Student: The target is the putative nuclease ybcO from Enterobacteria phage 82: MADLRKAARGRECQVRIPGVCNGNPETSVLAHIRLTGLCGTGTKPPDLIATIACSACHDEIDRRTHFVDAGYAKECALEGMARTQVIWLKEGVIKA

The starting antibody Fv, numbered sequentially along each chain, is: VH: QITLKESGPTLVKPTQTLTLTCTVSGFSLTDYNVHWIRQPPGKALEWLGVISSEDDKRYNAAFMSRLTITKDNSKNQVVLTMNNMDPVDTATYYCARQDVRYVTLDYWGQGTLVTVSS VL: DIQMTQSPSSLSASVGDRVTITCKASQDIFKTLAWYQQKPGKAPKLLIYDASSRYTGVPDRFSGSGYGTDFTFTISSLQPEDIATYFCQQIKLPPVTFGQGTKLEIK

Computed backbone of the complex, before any changes:
Amino acid sequence: MADLRKAARGRECQVRIPGVCNGNPETSVLAHIRLTGLCGTGTKPPDLIATIACSACHDEIDRRTHFVDAGYAKECALEGMARTQVIWLKEGVIKA
Amino acid sequence: QITLKESGPTLVKPTQTLTLTCTVSGFSLTDYNVHWIRQPPGKALEWLGVISSEDDKRYNAAFMSRLTITKDNSKNQVVLTMNNMDPVDTATYYCARQDVRYVTLDYWGQGTLVTVSS
Amino acid sequence: DIQMTQSPSSLSASVGDRVTITCKASQDIFKTLAWYQQKPGKAPKLLIYDASSRYTGVPDRFSGSGYGTDFTFTISSLQPEDIATYFCQQIKLPPVTFGQGTKLEIK
Repeated sequence: MADLRKAARGRECQVRIPGVCNGNPETSVLAHIRLTGLCGTGTKPPDLIATIACSACHDEIDRRTHFVDAGYAKECALEGMARTQVIWLKEGVIKA
Repeated sequence: QITLKESGPTLVKPTQTLTLTCTVSGFSLTDYNVHWIRQPPGKALEWLGVISSEDDKRYNAAFMSRLTITKDNSKNQVVLTMNNMDPVDTATYYCARQDVRYVTLDYWGQGTLVTVSS
Repeated sequence: DIQMTQSPSSLSASVGDRVTITCKASQDIFKTLAWYQQKPGKAPKLLIYDASSRYTGVPDRFSGSGYGTDFTFTISSLQPEDIATYFCQQIKLPPVTFGQGTKLEIK
């Protein structure tokens, strides 16, 4: 499996929370998405359960900032993960 | 009934500090974000900044050196402070509520005209 | 900053006419565009969000369309009470930015 954390650097944000996203790919990282039942308390999800996110969207989905509703932030994060998975498949970073 | 109302001075001298208060009714500031927007005469609306339900703040970079937004949840008040006013800051100032779901401004105050002149 | 170019700047039409106003974004904003109505001396009112969704209580003669950079707002049959300035707003990136507005007058 490729190093997904390295692959996410420098890419456009896929979370795209309206009014929150900063649009700066230099701030992008692989942001993990915490879903009930996918990881234990205090542990990180697998790198596959993650999205390319700019620093502002990353702060929002991790609830360090609260510019949008938590449910909406989670929806944007899940869409970001789906878009990220499509990028990985198209570029051969991961294989189905 | 959801309302927002801007209040404060209508005339300010250059270099003075503007303080405007947005008083809200029909919703809680612990549940909704409030924005400040202004409209110079004959020009497009300009976004100034936002304060979130949890006191997170973001300012338009063009104004952030002289702009502060605060709130008092118990008084239902959001306060805009803008230092070093200049005649180009003459505008109608609005506060507006952000919809929680669609990230749009669903309720606005009627606005207050602030004139900056000697 | 994302620039919003709105046209026309003013428009005169008769009751019953179809009215079309456009906004062009300086970059792809997907569907993150809203339309507002502001009657003289009144607070702005949200009409359309997500480019094409009508806000609660908005008459169905108001509609919006578009995706990406080019957006259209339409009044299907103009009414006397529609005298107002209409403006668009992008909400993709802060600072959120507005079109300069279209002043609509009735002949």

How does it sit?

Tutor: Every structure and binding change here is a computed prediction, not an observation. I label antibody residues heavy or light; all others are the target's.

Heavy Val50, Ser52, Asp56 and Arg58 gather around target Phe67, whose backbone hydrogen-bonds with heavy Asn33 and Gln98. Heavy Arg101 forms a salt bridge with Glu75. Light CDR3 follows the target loop from Pro18 to Asn22, bonding backbone to backbone with Gly19.

Student: What comes of the first step, heavy R58E with light L93V and P94V?

Tutor: It ranks about level, so the start remains the incumbent, our best design so far. Heavy Glu58 still touches Phe67 but lacks arginine's hydrogen bond to Gly19. Light Val94 adds a backbone bond to Cys21, perhaps compensating.

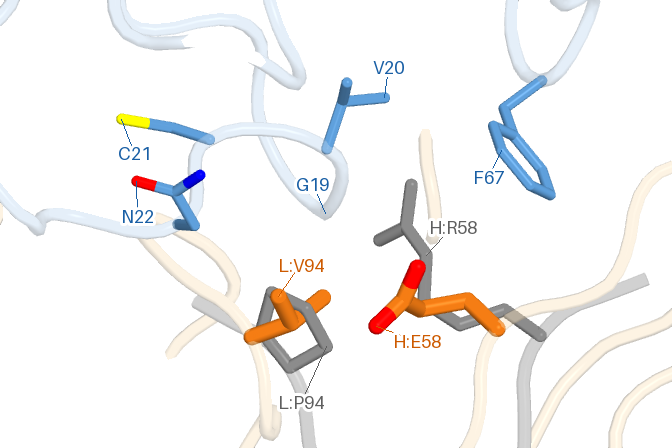
Light P94V and heavy R58E near Gly19, Cys21 and Phe67, with old side chains gray, new ones orange and target residues blue. Dashes in these pictures mark polar contacts in a single prediction; only those that persist from model to model count as bonds in the text.

Student: And heavy N33Y and S52L with light P94Y?

Tutor: A large predicted loss. The complex has no reliable arrangement, so new contacts cannot be read. All three side chains grow, which may crowd Phe67 and Gly19.

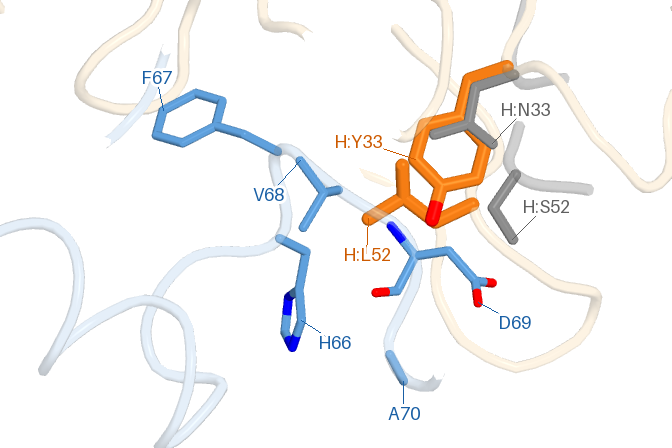
Heavy N33Y and S52L near His66 and Phe67, with the old binder laid onto the new pose.

Student: What about heavy Y102K alone?

Tutor: It ranks better and becomes the incumbent. The tyrosine in heavy CDR3 has no lasting target contact, whereas lysine rests against Tyr72. Its flexible hydrocarbon stem and positive tip plausibly suit that aromatic ring and the acidic residues nearby.

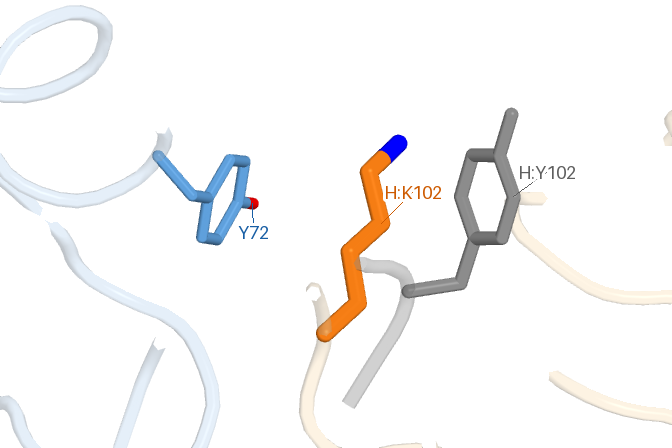
Heavy Y102K beside target Tyr72.

Student: How do heavy E54K and light K92R fare?

Tutor: They bring a predicted gain, and both carry forward. Their own contacts do not explain it: heavy 54 still touches His66, and light 92 still bonds to Gly19. Elsewhere, heavy Val100 settles against Val68 and Asp69, with a backbone bond to the latter, while heavy Lys102 leaves Tyr72.

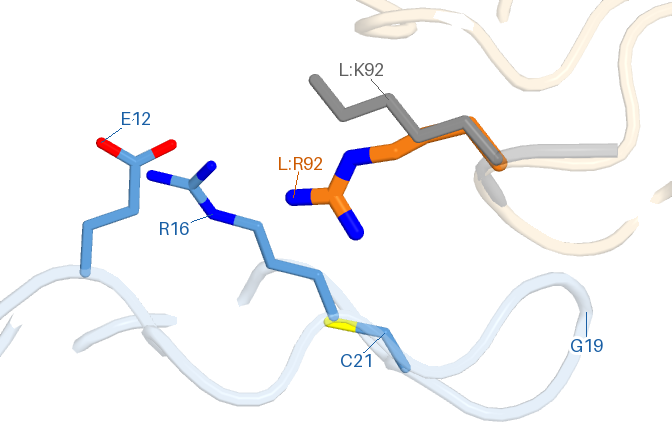
Light K92R with Glu12, Arg16, Gly19 and Cys21.

Student: Next, heavy N33A and V100L with light P94T?

Tutor: The ranking hardly moves, and the incumbent stays. Heavy Ala33 has no amide to bond with Phe67, and heavy Leu100 only grazes Asp69. Light Thr94 adds contact with Val20 and a backbone bond to Cys21, possibly balancing that.

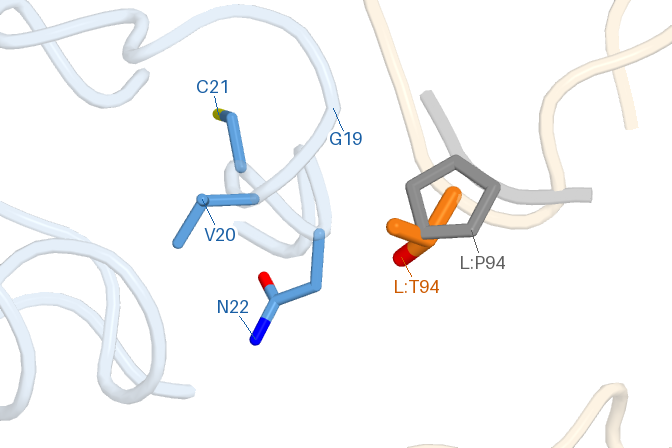
Light P94T beside the loop from Gly19 to Asn22.

Student: What of heavy S52N with light L93Y?

Tutor: That ranks far worse. Heavy Asn52 actually adds a hydrogen bond to His66, but light Tyr93 loses Asn22, and heavy Arg58 loses a bond to Val20's backbone. The larger residues may unsettle their neighbours, so a new hydrogen bond guarantees little.

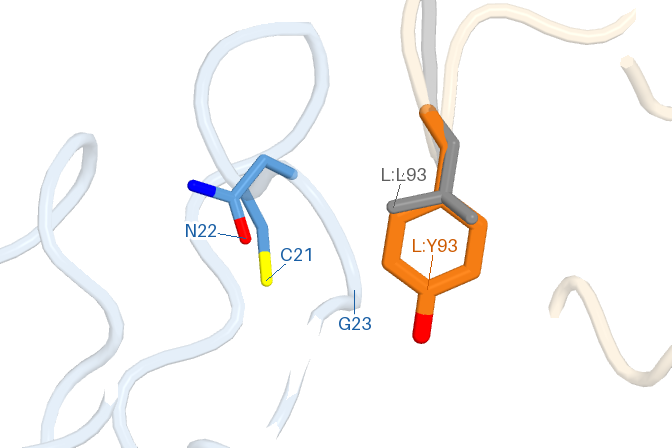
Light L93Y with Cys21, Asn22 and Gly23.

Student: Suppose the replacements are heavy S52Y and R58Y?

Tutor: The predicted loss is large, and no dependable placement emerges. Both original residues flank Phe67, and two added rings may leave it too little room.

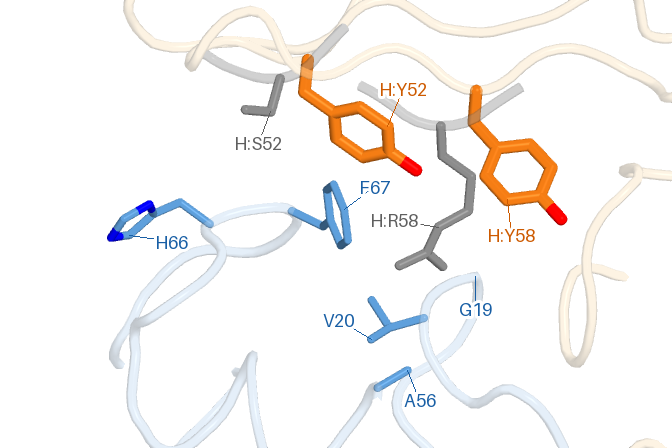
Heavy R58Y and S52Y near Val20, His66 and Phe67.

Student: What does light R92K do by itself?

Tutor: It ranks worse, which isolates arginine as the preferred residue here. The positive charge and backbone bond to Gly19 persist, yet heavy Val100 loses its packing and heavy Arg101 its salt bridge to Asp69. The effect seems indirect, perhaps through how the antibody sits.

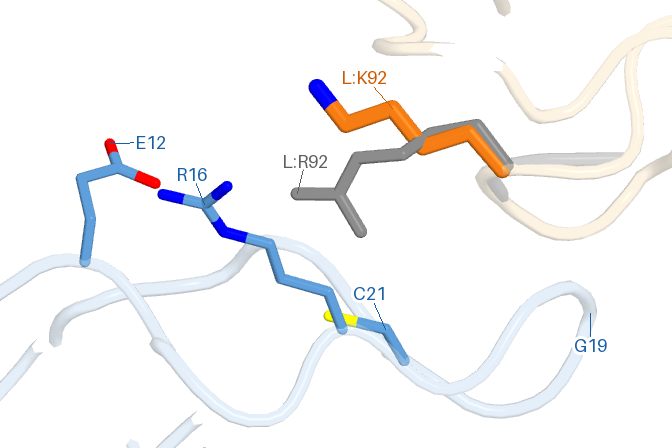
Light R92K with Glu12, Arg16, Gly19 and Cys21.

Student: And light R92K together with heavy K57W and V100I?

Tutor: Roughly a tie, so nothing is adopted. Heavy Ile100 keeps valine's contacts with Val68 and Asp69, while heavy Trp57, like the lysine, merely brushes Phe67. One or both apparently offset the cost of light Lys92.

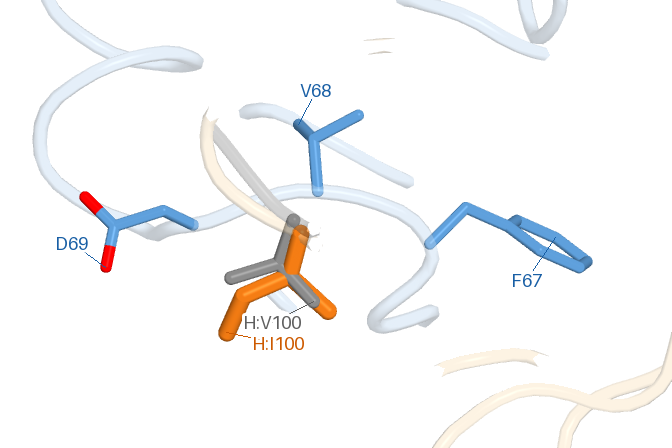
Heavy V100I beside Phe67, Val68 and Asp69.

Student: Where do heavy R58F, V100I and V103M land?

Tutor: At a predicted loss. Heavy Met103 reaches Gly19 and Phe67 but leaves Tyr72, and heavy Ile100 now scarcely meets Asp69. Heavy Phe58 keeps Phe67, but its ring cannot donate arginine's hydrogen bonds to Gly19 and Val20.

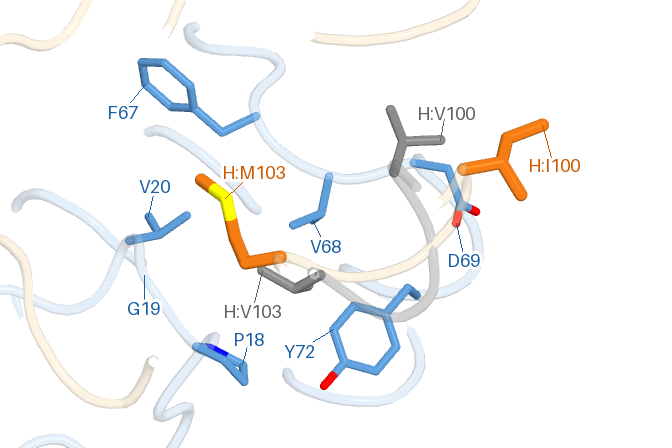
Heavy V103M and V100I near Pro18, Phe67, Asp69 and Tyr72.

Student: How about heavy N33S and Q98I with light R92Y?

Tutor: The combination ranks worse. Heavy Ser33 preserves the bond to Phe67, heavy Ile98 gives up only a faint contact, and light Tyr92 adds packing against Arg16 and Cys21. These contacts leave the decline unexplained.

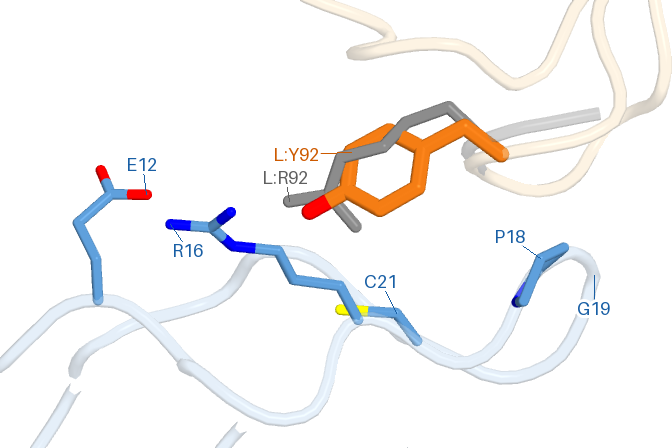
Light R92Y near Arg16, Gly19 and Cys21.

Student: Then heavy K54L and V100Y with light I91M?

Tutor: A predicted loss. Heavy Leu54 retains His66, and light Met91 adds packing against Pro18 and Gly19. However, light Arg92 loses its Gly19 bond, and heavy Tyr100 only skims Asp69, suggesting that a ring fits there less well than compact valine.

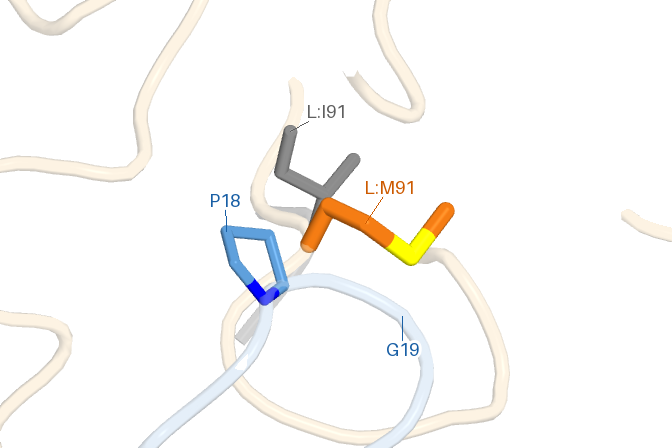
Light I91M beside Pro18 and Gly19.

Student: What happens with heavy V100Y and R101N?

Tutor: They rank far worse, and the antibody sits differently. Heavy Tyr100 bonds to His66 instead of Asp69. Heavy Asn101, short and neutral, loses arginine's salt bridges to Asp69 and Glu75 and its contact with Tyr72, which probably help anchor this loop.

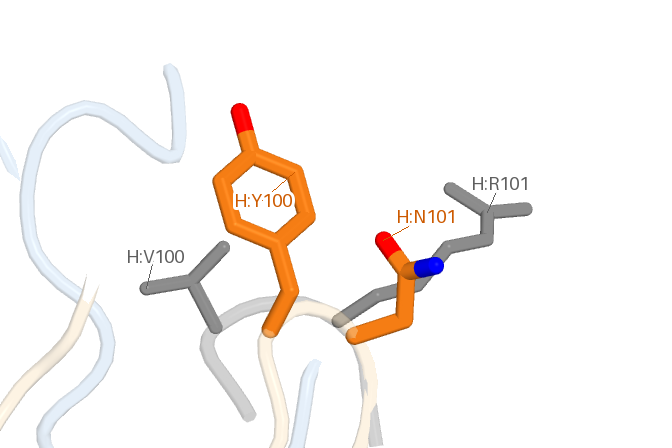
Heavy V100Y and R101N, with the old binder laid onto the new pose and no target residue close enough to draw.

Student: And heavy S52Y and D56L with light L93V?

Tutor: This step gives a large predicted loss. Heavy Leu56 lacks aspartate's hydrogen bond to His66. Heavy Tyr52 touches Phe67, but heavy Val50 and Arg58 no longer do, as though its bulk pries the pocket open. Light Val93 loses Gly23.

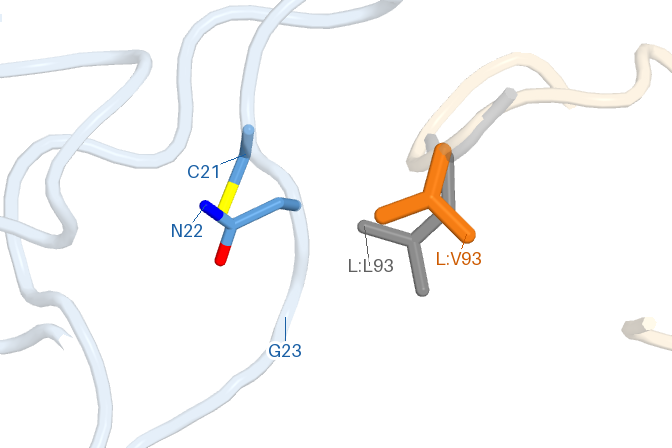
Light L93V with Cys21, Asn22 and Gly23.

Student: What about light T32N, Y55F and L93V?

Tutor: They rank better, giving a new incumbent. Light Asn32 touches Pro18 as threonine does, and light 55, in CDR2, has no steady target contact either way. Light Val93 keeps Asn22 but releases Cys21 and Gly23, while light Arg92 gains Cys21. The smaller valine may make room, though no single replacement can take the credit.

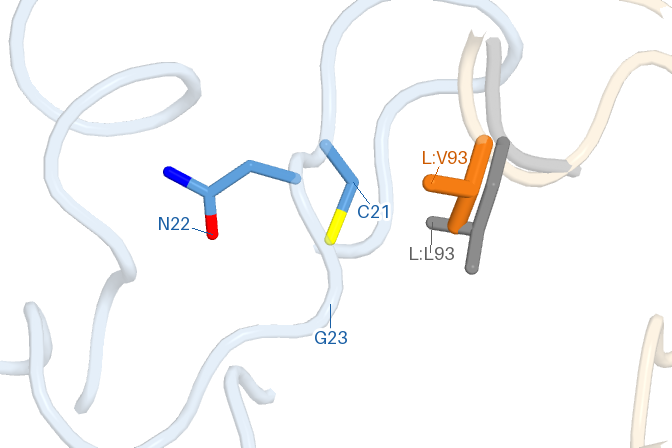
Light L93V beside Cys21, Asn22 and Gly23.

Student: How do heavy R58K and light I91L and V93I compare?

Tutor: About even, so the incumbent holds. These conservative replacements keep contact with Phe67, Gly19 and Asn22, respectively. Heavy Lys58 drops the Val20 bond, while light Leu91 adds packing against Gly19.

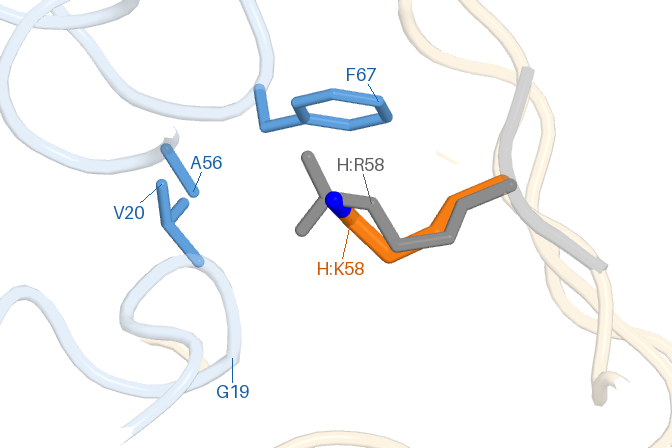
Heavy R58K near Gly19, Val20 and Phe67.

Student: And heavy V50F with light I91Y and P94Q?

Tutor: The design ranks far worse. Light Tyr91 gains Pro18, and light Gln94 bonds to Gly19 and Cys21. Heavy Phe50 still meets Phe67, but heavy Ser52 loses a bond to His66 and heavy Arg101 its bridge to Asp69. Light Arg92 pairs with Glu12 but also nears the positive Arg16. Added bulk may shift the whole fit.

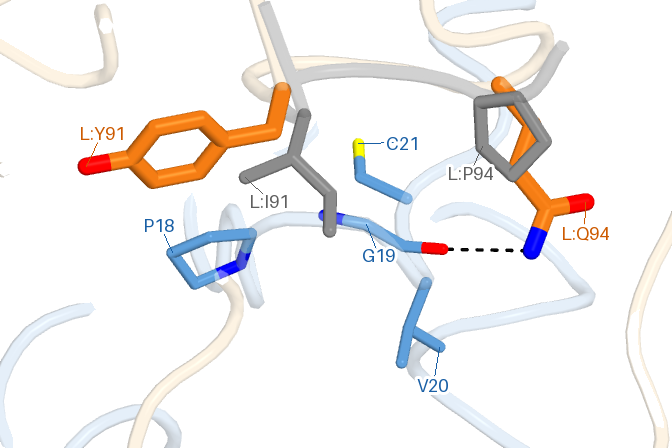
Light P94Q and I91Y along Pro18 to Cys21.

Student: What of heavy N33L, R58I and V100I?

Tutor: No appreciable predicted change, and none is kept. Heavy Leu33 and Ile58 lie against Phe67 without the former hydrogen bonds, while heavy Ile100 preserves valine's contacts. Hydrophobic packing around that ring may substitute for polar bonds.

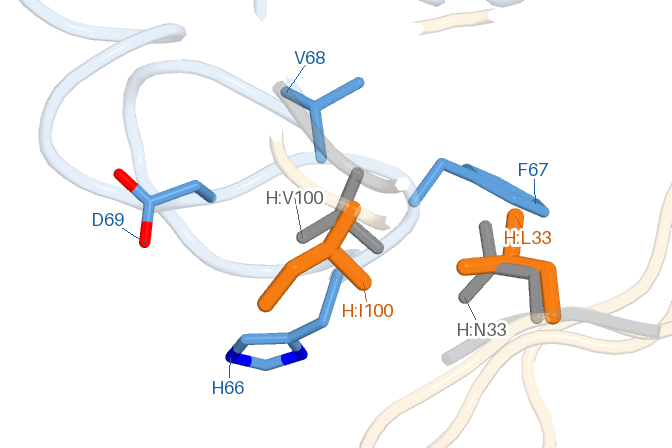
Heavy V100I and N33L along His66 to Asp69.

Student: Which design is best overall?

Tutor: The one carrying heavy E54K and Y102K with light T32N, Y55F, K92R and L93V. It ranks far better than the start, with a confidently predicted interface: VH: QITLKESGPTLVKPTQTLTLTCTVSGFSLTDYNVHWIRQPPGKALEWLGVISSKDDKRYNAAFMSRLTITKDNSKNQVVLTMNNMDPVDTATYYCARQDVRKVTLDYWGQGTLVTVSS VL: DIQMTQSPSSLSASVGDRVTITCKASQDIFKNLAWYQQKPGKAPKLLIYDASSRFTGVPDRFSGSGYGTDFTFTISSLQPEDIATYFCQQIRVPPVTFGQGTKLEIK

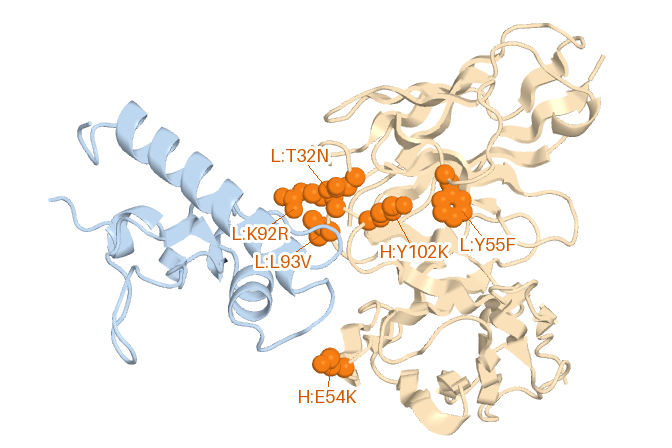
The final complex, target pale blue and binder pale orange, with side chains that differ from the start as orange spheres.

Student: So what does this target want from a binder?

Tutor: The predictions favor a close fit around His66 and Phe67, with compact heavy Val50, small heavy Ser52 and hydrogen-bonding heavy Asp56. Heavy 33 and 58 tolerate more variety. Beside Val68 and Asp69, they favor valine or isoleucine at heavy 100, followed by positive heavy Arg101 reaching Asp69 and Glu75. Lysine outranks tyrosine at heavy 102, although its Tyr72 contact does not persist.

Along Pro18 to Asn22, they favor a backbone bond from light 91 to Gly19, arginine at light 92, and a modest aliphatic side chain at light 93.

They argue against enlarging heavy 52, putting tyrosine at heavy 100, or removing the charge at heavy 56 or 101. Each of those warnings comes from combined replacements, so the individual blame remains an inference.